# A nanobody against a glycoside hydrolase family 5 protein

A phenylalanine on a short stretch of helix stood at the heart of this site, with a tyrosine and a proline nearby. The target was a glycoside hydrolase family 5 domain-containing protein from Acrobeloides nanus, possibly just one domain of it.

Target sequence: MGTEFTTSNAANQLEMWQAETFDVELIDKELSLGQKLGMTTFRIFLHDLAYFQDPSGFKNRMNTVLSILDKYGLNAMFVFFAGGPVGSPKIGKQPKPLPAICNSVYLATPSGHDSQQAWPTLETYIKDVVGTFANDTRVLAWDMWNEPNNEPSATNILLPMVFDWARSVNPIQPLTTPLWRNEYIGNDRYTVIEQLQINSSDVISFHKQDGSPYLLEEAQITKRLNGKGETRDQH

Starting nanobody: EVKLVESGGGLVQPGGSLRLSCAASGSPVSEYFMGWYRQTPGKQRDLVADIFISGETNYGDSVKGRFTISRDNTKNTVYLQMNSLKPEDTAVYYCYGLSANYVAYWGQGTQVTVSS

The two are predicted to dock like this:
């Protein structure tokens, strides 16, 4: 059973991960509550700007979060990339969120993915982070891109590259990229980007299939694709 | 606007050394994730070295121990010291930078040729 985790003091990924606002005591408290609520896995969003600011510090803070999760018998699914309403993120102090609107200041990552000039830096980021934790059993899976089917322009080219970079460092954990759909979909109903997501993933995952916070991101669901496509098991 | 200008390329014998320079204008190099990539004809661009905003460095596997990236904030310049050069180091070397607000910049490239 899993859910997304960002500390209550952090409006976005940079407030979560930057050294100045990374709050170990609050993370510990809030993850302990997750365990008491019966959670087993948390999806935890990263941001590449926090890495480029301070790669060793960023990875040390990831290790700190993993140590706290492990103390409570919890696992992590780290999420590399995602869309967000802030398309031009900046390191430093983050703006306040809009009242009553969740994720109003959430940061796109990679920002400006339509700008191929920044793509070479993403190889460094993916290989270093995945490679550092490649044999770490506290990481249940790597979510390479949250719902990339909402960002179809340059994502068709970049998504396979991101998977290739992660695979090149031989992680023991499966790689995935979740689809967002309100209903079950078959192979003949997939868009081009959704087919890339399925073909690239070791584990097929879905978001919010019926509105339950626990349904599609269960880290214990493992599917192997034979011959490229979603298989609906019938026995 | 940031501009990156490479210099220091040329022809060198195997086992020799070169130092590449990447001079930046428009913004301090200390605020950037900077580095070098190289490309040979018909191949994809390869990572050579990175220097992070923190000053931490990272190297491609084929150049570790032979190449050193450094940053001189007073000259607003990033350097690549290349020692023990091999014919397989022959490429166009590109400087790049990524700003704190996620804008990427590339230089025009400088040719390095390692041959007898």
């Amino acid at each position: 059973m899993g859910t997304e985790f960002t500390t209550s003091n952090a409006a976005n990924q940079l407030e979560m991960w930057q050294a100045e606002t990374f709050d170990v005591e609050l993370i510990d408290k809030e993850l302990s509550l997750g365990q008491k609520l019966g959670m087993t896995t948390f999806r935890i969003f990263l941001h590449d700007l926090a890495y480029f600011q301070d790669p060793s510090g960023f990875k040390n803070r990831m290790n700190t979060v993993l140590s706290i999760l492990d103390k409570y018998g919890l696992n992590a699914m780290f999420v590399f990339f995602a869309g967000g309403p802030v398309g031009s993120p900046k390191i430093g102090k983050q703006p306040k969120p809009l009242p009553a609107i969740c994720n109003s200041v959430y940061l796109a990552t990679p920002s400006g993915h339509d700008s191929q000039q920044a793509w070479p830096t993403l190889e460094t980021y993916i290989k270093d982070v995945v490679g550092t934790f490649a044999n770490d059993t506290r990481v249940l899976a790597w979510d390479m891109w949250n719902e990339p089917n909402n960002e179809p322009s340059a994502t068709n080219i970049l998504l396979p590259m991101v998977f290739d970079w992660a695979r090149s460092v031989n992680p023991i954990q499966p790689l995935t990229t979740p689809l967002w759909r309100n209903e079950y979909i078959g192979n003949d109903r997939y868009t081009v980007i959704e087919q890339l997501q399925i073909n690239s993933s070791d584990v097929i995952s879905f978001h919010k299939q019926d509105g339950s916070p626990y349904l599609l991101e269960e880290a214990q669901i493992t599917k192997r694709l034979n011959g490229k496509g979603e298989t609906r098991d019938q026995h | 606007e940031v501009k990156l200008v490479e210099s220091g390329g040329g022809l060198v014998q195997p086992g020799g050394s070169l130092r590449l320079s990447c001079a930046a204008s428009g913004s301090p190099v200390s605020e950037y994730f900077m580095g070098w990539y190289r490309q040979t004809p018909g191949k994809q661009r390869d990572l050579v070295a990175d220097i992070f905003i923190s000053g931490e460095t990272n190297y491609g596997d084929s150049v570790k121990g032979r190449f050193t990236i450094s940053r001189d904030n007073t000259k607003n310049t990033v350097y690549l010291q290349m020692n023990s050069l091999k014919p397989e180091d022959t490429a166009v070397y590109y400087c790049y930078g990524l700003s704190a607000n996620y804008v990427a910049y590339w230089g025009q490239g400088t040719q390095v040729t390692v041959s007898s």

All structures were modelled, and whether a mutation helped, hurt or preserved binding was decided by computation rather than measurement. Residues are numbered sequentially along each chain, without an antibody scheme. Every mutation was in the binder, and each variant was compared with the parent sequence, the best design up to then.

At the start, binder F33, F52 and L98 surrounded that phenylalanine, target F52. CDR3 reached target K90 and I91, while framework residues Y37 and W106 lay against target P120.

## 1. E56D/A100L

The predicted consequence of E56D/A100L was much weaker binding. In CDR2, E56 had packed on target P55 and hydrogen-bonded to target S56, despite the like charge of target D54 nearby. In CDR3, A100 had touched target I91. The variant had no reliable pose, so neither the shorter acid nor the larger leucine could be singled out.

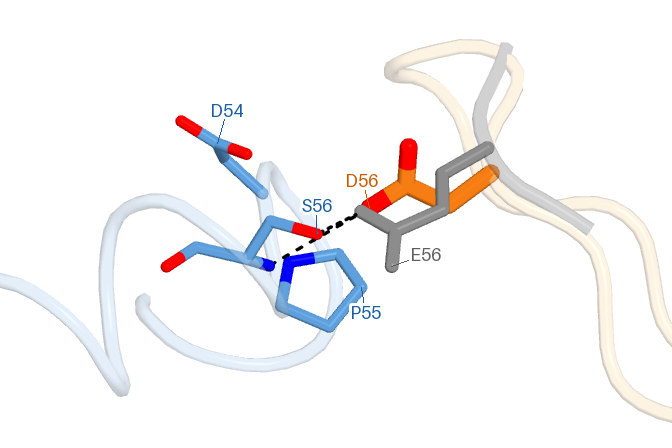
E56D beside target D54, P55 and S56, with the old side chain gray, the new one orange and target residues blue. Each close-up shows one of several predicted models, with close polar atoms joined by dashes; the discussion ignores those that don't recur across predictions.

## 2. N101G

What N101G did, basically, was reduce predicted binding. N101 had rested against target K90. Glycine removed that side chain and probably loosened CDR3, either of which could explain why the model no longer settled on a pose.

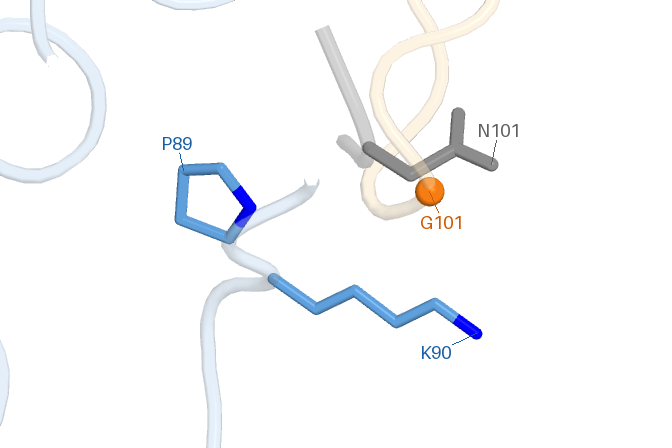
N101G near target P89 and K90.

## 3. F33I/E56D/A100L

Within the binder, F33I/E56D/A100L sharply decreased the computed affinity. F33, in CDR1, had packed on target F52 and T121. Adding isoleucine there did not rescue the first variant's pair of mutations, and the pose remained uncertain.

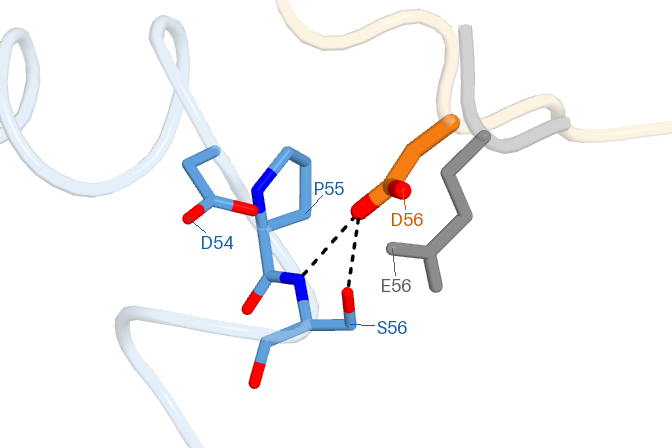
E56D with target D54, P55 and S56.

## 4. A100V

Binding was examined for A100V, and the prediction was a large gain over the parent sequence. Valine kept alanine's contact with target I91 and added a backbone-to-backbone hydrogen bond to it. Its branched side chain may have favored an extended backbone while covering the hydrophobic isoleucine.

Elsewhere, binder I53 gained a backbone hydrogen bond with target F52, and binder Y102 gained hydrogen bonds to target T109 and S111, though binder L98 lost touch with target T121. A100V was carried forward.

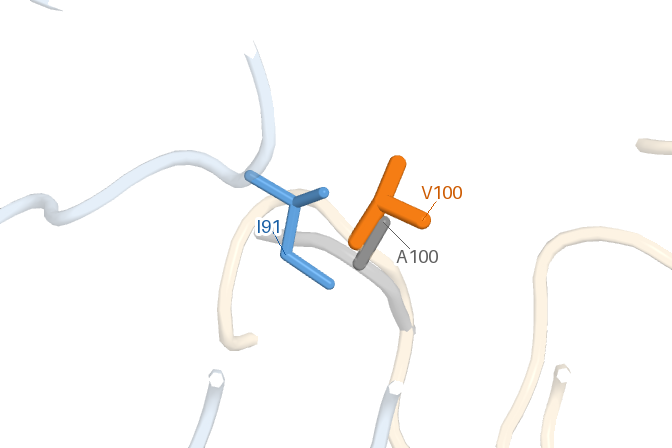
A100V next to target I91.

## 5. F52M

F52M had the consequence of greatly weakening modelled binding. Binder F52 had packed against target Y51, F52 and P55, and with methionine no dependable pose emerged. A flexible chain was presumably a poor substitute for a flat ring among these cyclic side chains.

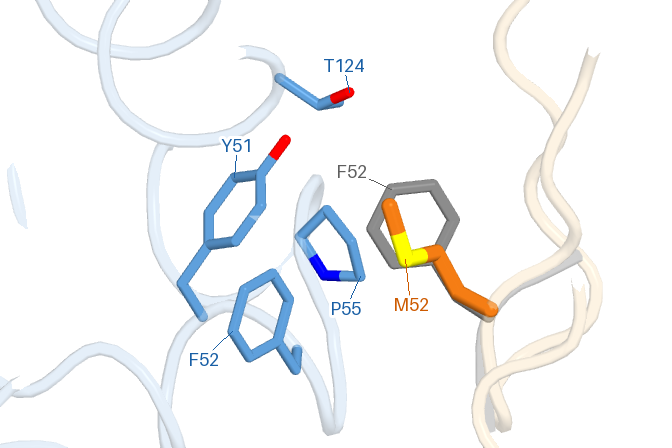
F52M among target Y51, F52, P55 and T124.

## 6. F33E/F52Y/Y96N

What F33E/F52Y/Y96N did was cut predicted binding severely. Binder F33 and F52 had both contacted target F52, and binder F33 and Y96 had contacted target T121. All three replacements were more polar, which probably suited this patch poorly, but no clear pose remained to separate their effects.

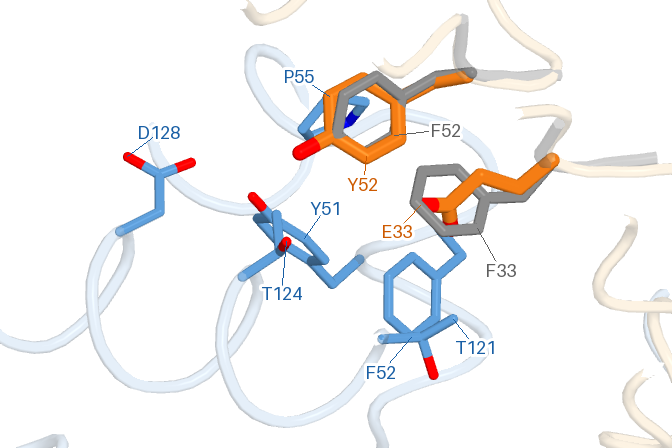
F52Y and F33E laid onto the earlier pose, with target Y51, F52, P55, T121, T124 and D128.

## 7. E56N/N58S

In CDR2, E56N/N58S markedly lowered the expected affinity, and the binder could not be placed reliably. Asparagine removed the like charge near target D54 but may have failed to keep the hydrogen bonds of E56 to target S56. N58 had only grazed target T124.

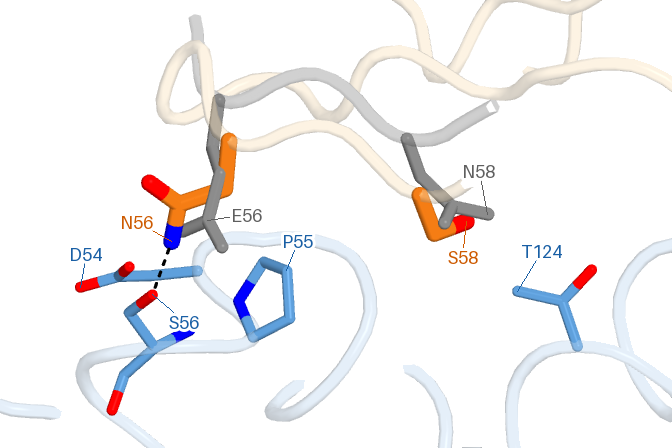
E56N and N58S near target D54, P55, S56 and T124.

## 8. F52Y/L98Y

When F52Y/L98Y was examined, the computed result was a heavy loss relative to the parent sequence. Both original residues had packed on target F52. Two tyrosines brought extra bulk and hydroxyl groups, and the lack of a convincing pose might have reflected crowding.

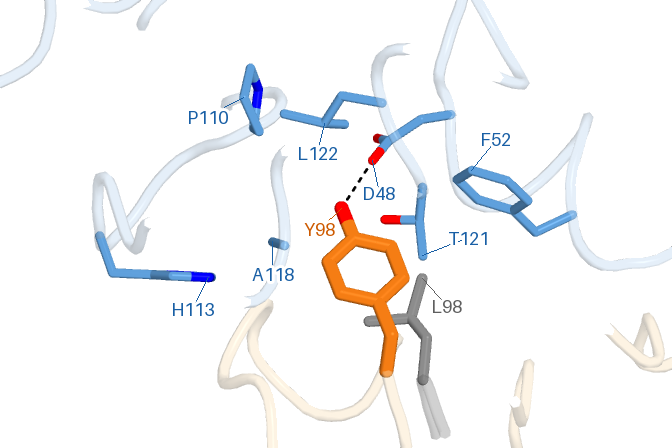
L98Y with target D48, F52, P110, H113, A118, T121 and L122.

## 9. F52Y/S99M

The modelled consequence of F52Y/S99M was far weaker binding, without a settled pose. S99 had scarcely reached target L49, and methionine needed more room. Tyrosine again placed a hydroxyl on the ring that faced target Y51, F52 and P55. Either could have been responsible.

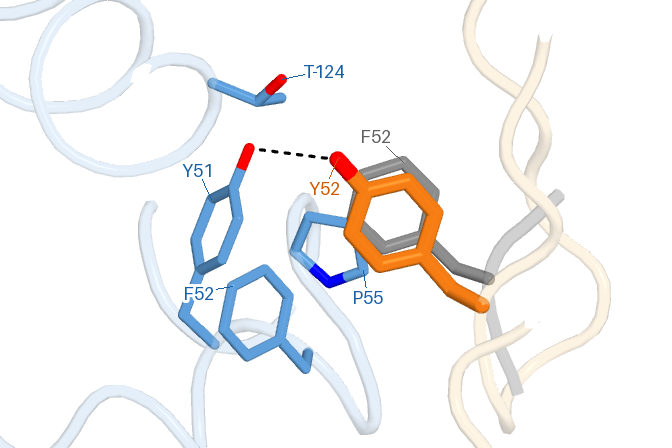
F52Y beside target Y51, F52, P55 and T124.

## 10. S99R/N101D

Basically, S99R/N101D reduced predicted binding a great deal. Aspartate in place of N101 might have paired with target K90, but there was no trustworthy pose to show it. Arginine also put a long, charged side chain where serine had just brushed the hydrophobic target L49.

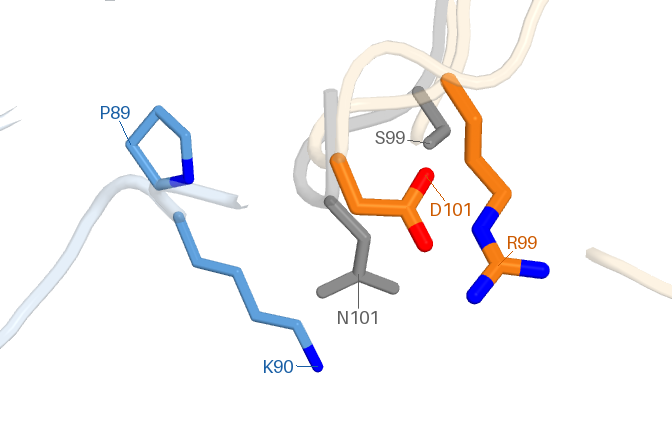
N101D and S99R, with target P89 and K90.

## 11. E56D

On its own, E56D strongly decreased the computed affinity and left the pose unresolved. In this parent sequence, an acid shorter by one carbon may have struggled to reach target S56 while staying clear of target D54. The first variant's loss therefore need not have come from A100L.

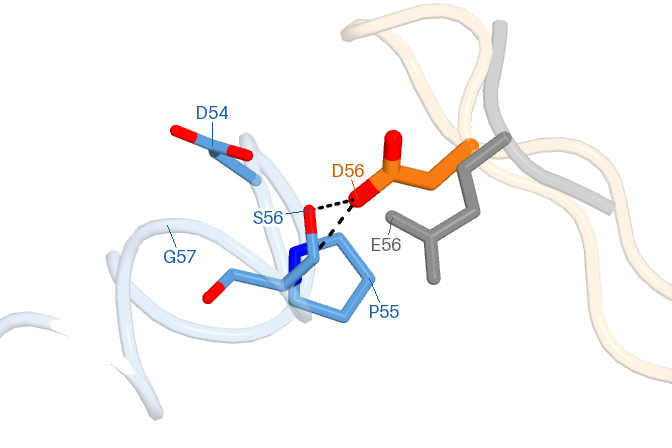
E56D near target D54, P55, S56 and G57.

## 12. F33I/E56D/N58F

For F33I/E56D/N58F, the predicted result was a gain over the parent sequence. Where N58 had hardly met target T124, F58 packed on target T124, K127 and D128. I33 kept the contacts with target F52 and T121, and D56 kept all those of E56.

The pose shifted. Binder L47 now packed on target E123 and T124, and binder Y37 hydrogen-bonded to E123, while binder I53 and S54 lost their hold on target F52 and Q53. The new ring plausibly supported a position in which aspartate fitted, although its effect was not separated from that of F33I. All three mutations were kept.

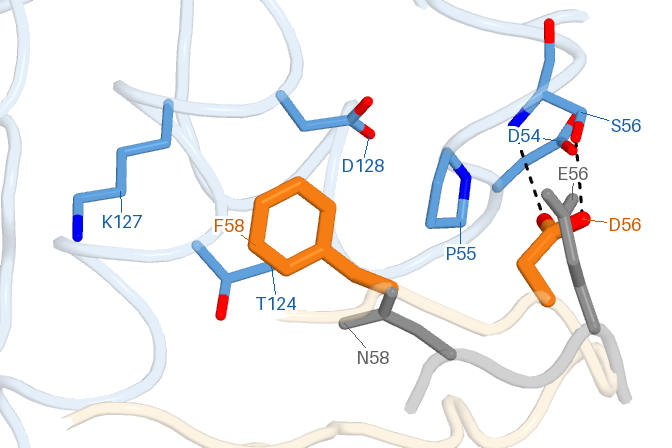
E56D and N58F with target D54, P55, S56, T124, K127 and D128.

## 13. F52Y/F58L/Y102D

F52Y/F58L/Y102D led to drastically weakened binding in the model, with no credible pose. Binder F52 had covered target Y51, F52, P55 and T124, and F58 had lain along the helix bearing T124. Binder Y102 had packed on target L49, F52, S111 and G112. Losing two rings and altering another probably disrupted too much packing.

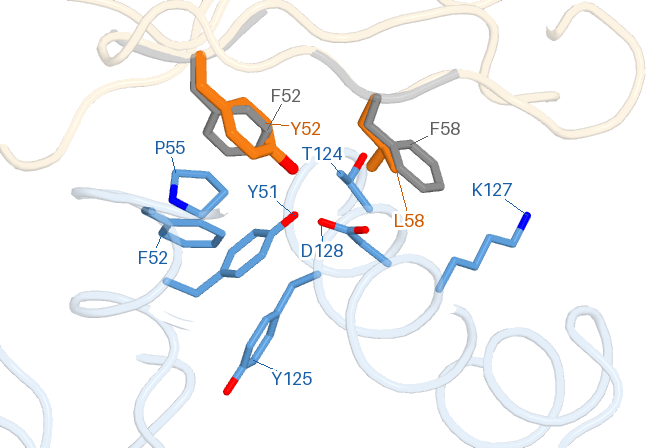
F52Y and F58L laid onto the earlier pose, with target Y51, F52, P55, T124, Y125, K127 and D128.

## 14. F52I/L98S

What F52I/L98S did was reduce expected binding steeply. Isoleucine removed the ring facing target Y51, F52 and P55, and serine removed the leucine packed on target A118 and T121. The pose became uncertain, perhaps because the smaller side chains left gaps.

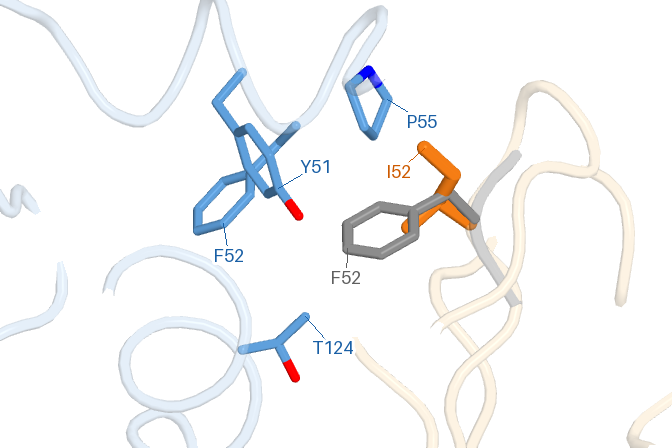
F52I laid onto the earlier pose, with target Y51, F52, P55 and T124.

## 15. T57I/V103D

Within the binder, T57I/V103D increased the predicted affinity. Neither position touched the target consistently, before or after, so direct contacts did not explain the gain. Elsewhere, binder F52 gained packing on target T121, L98 on target F52, and V100 on target I91, possibly through small loop adjustments. Both mutations were retained.

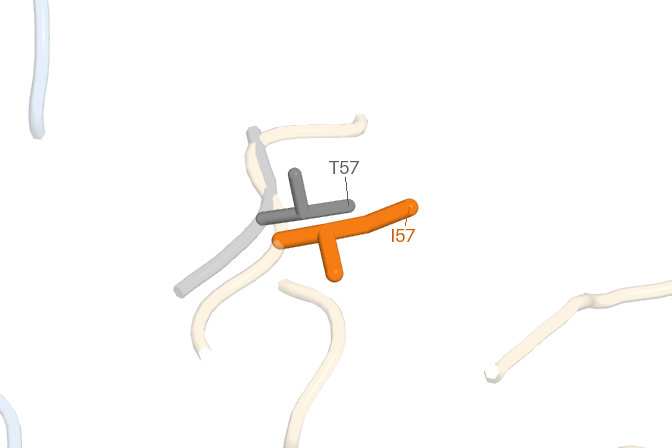
T57I, with no target residue close enough to be drawn.

## What this target wanted from a binder

The best design combined F33I, E56D, T57I, N58F, A100V and V103D. It had a confidently modelled interface and was predicted to bind far better than the start.

Final sequence: EVKLVESGGGLVQPGGSLRLSCAASGSPVSEYIMGWYRQTPGKQRDLVADIFISGDIFYGDSVKGRFTISRDNTKNTVYLQMNSLKPEDTAVYYCYGLSVNYDAYWGQGTQVTVSS

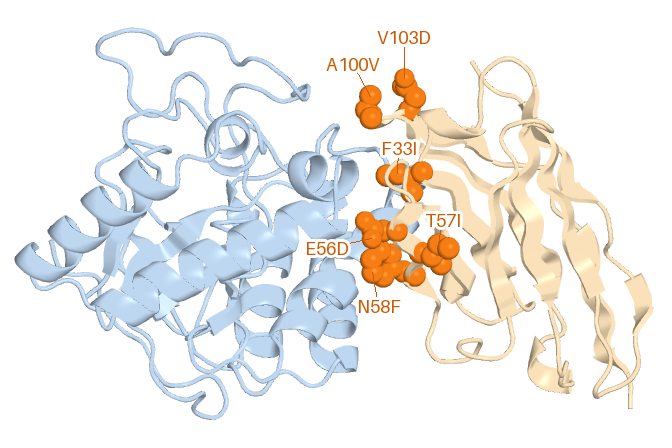
The whole final complex, with the target pale blue, the binder pale orange and side chains that differ from the start as orange spheres.

The predictions favored hydrophobic packing around target F52 and T121, supplied by binder I33, F52 and L98. They also favored valine at binder position 100 against target I91, the only mutation shown to help alone. Aromatic rings completed the surface, with binder F58 on target T124 and D128, Y102 on target L49 and F52, and Y37, Y96 and W106 on target P120.

Hydrogen bonds ran from binder D50 to target T124, Y102 to target D48, W106 to the backbone of target Q117, and D56 to target S56. Aspartate at 56 was favored only together with I33 and F58.

The predictions argued against replacing binder F52, since every variant that did so lost heavily, although only methionine was tested alone. They also disfavored glycine at 101 and, less certainly because the mutations came in groups, charged or small polar residues in place of the binder's packing side chains.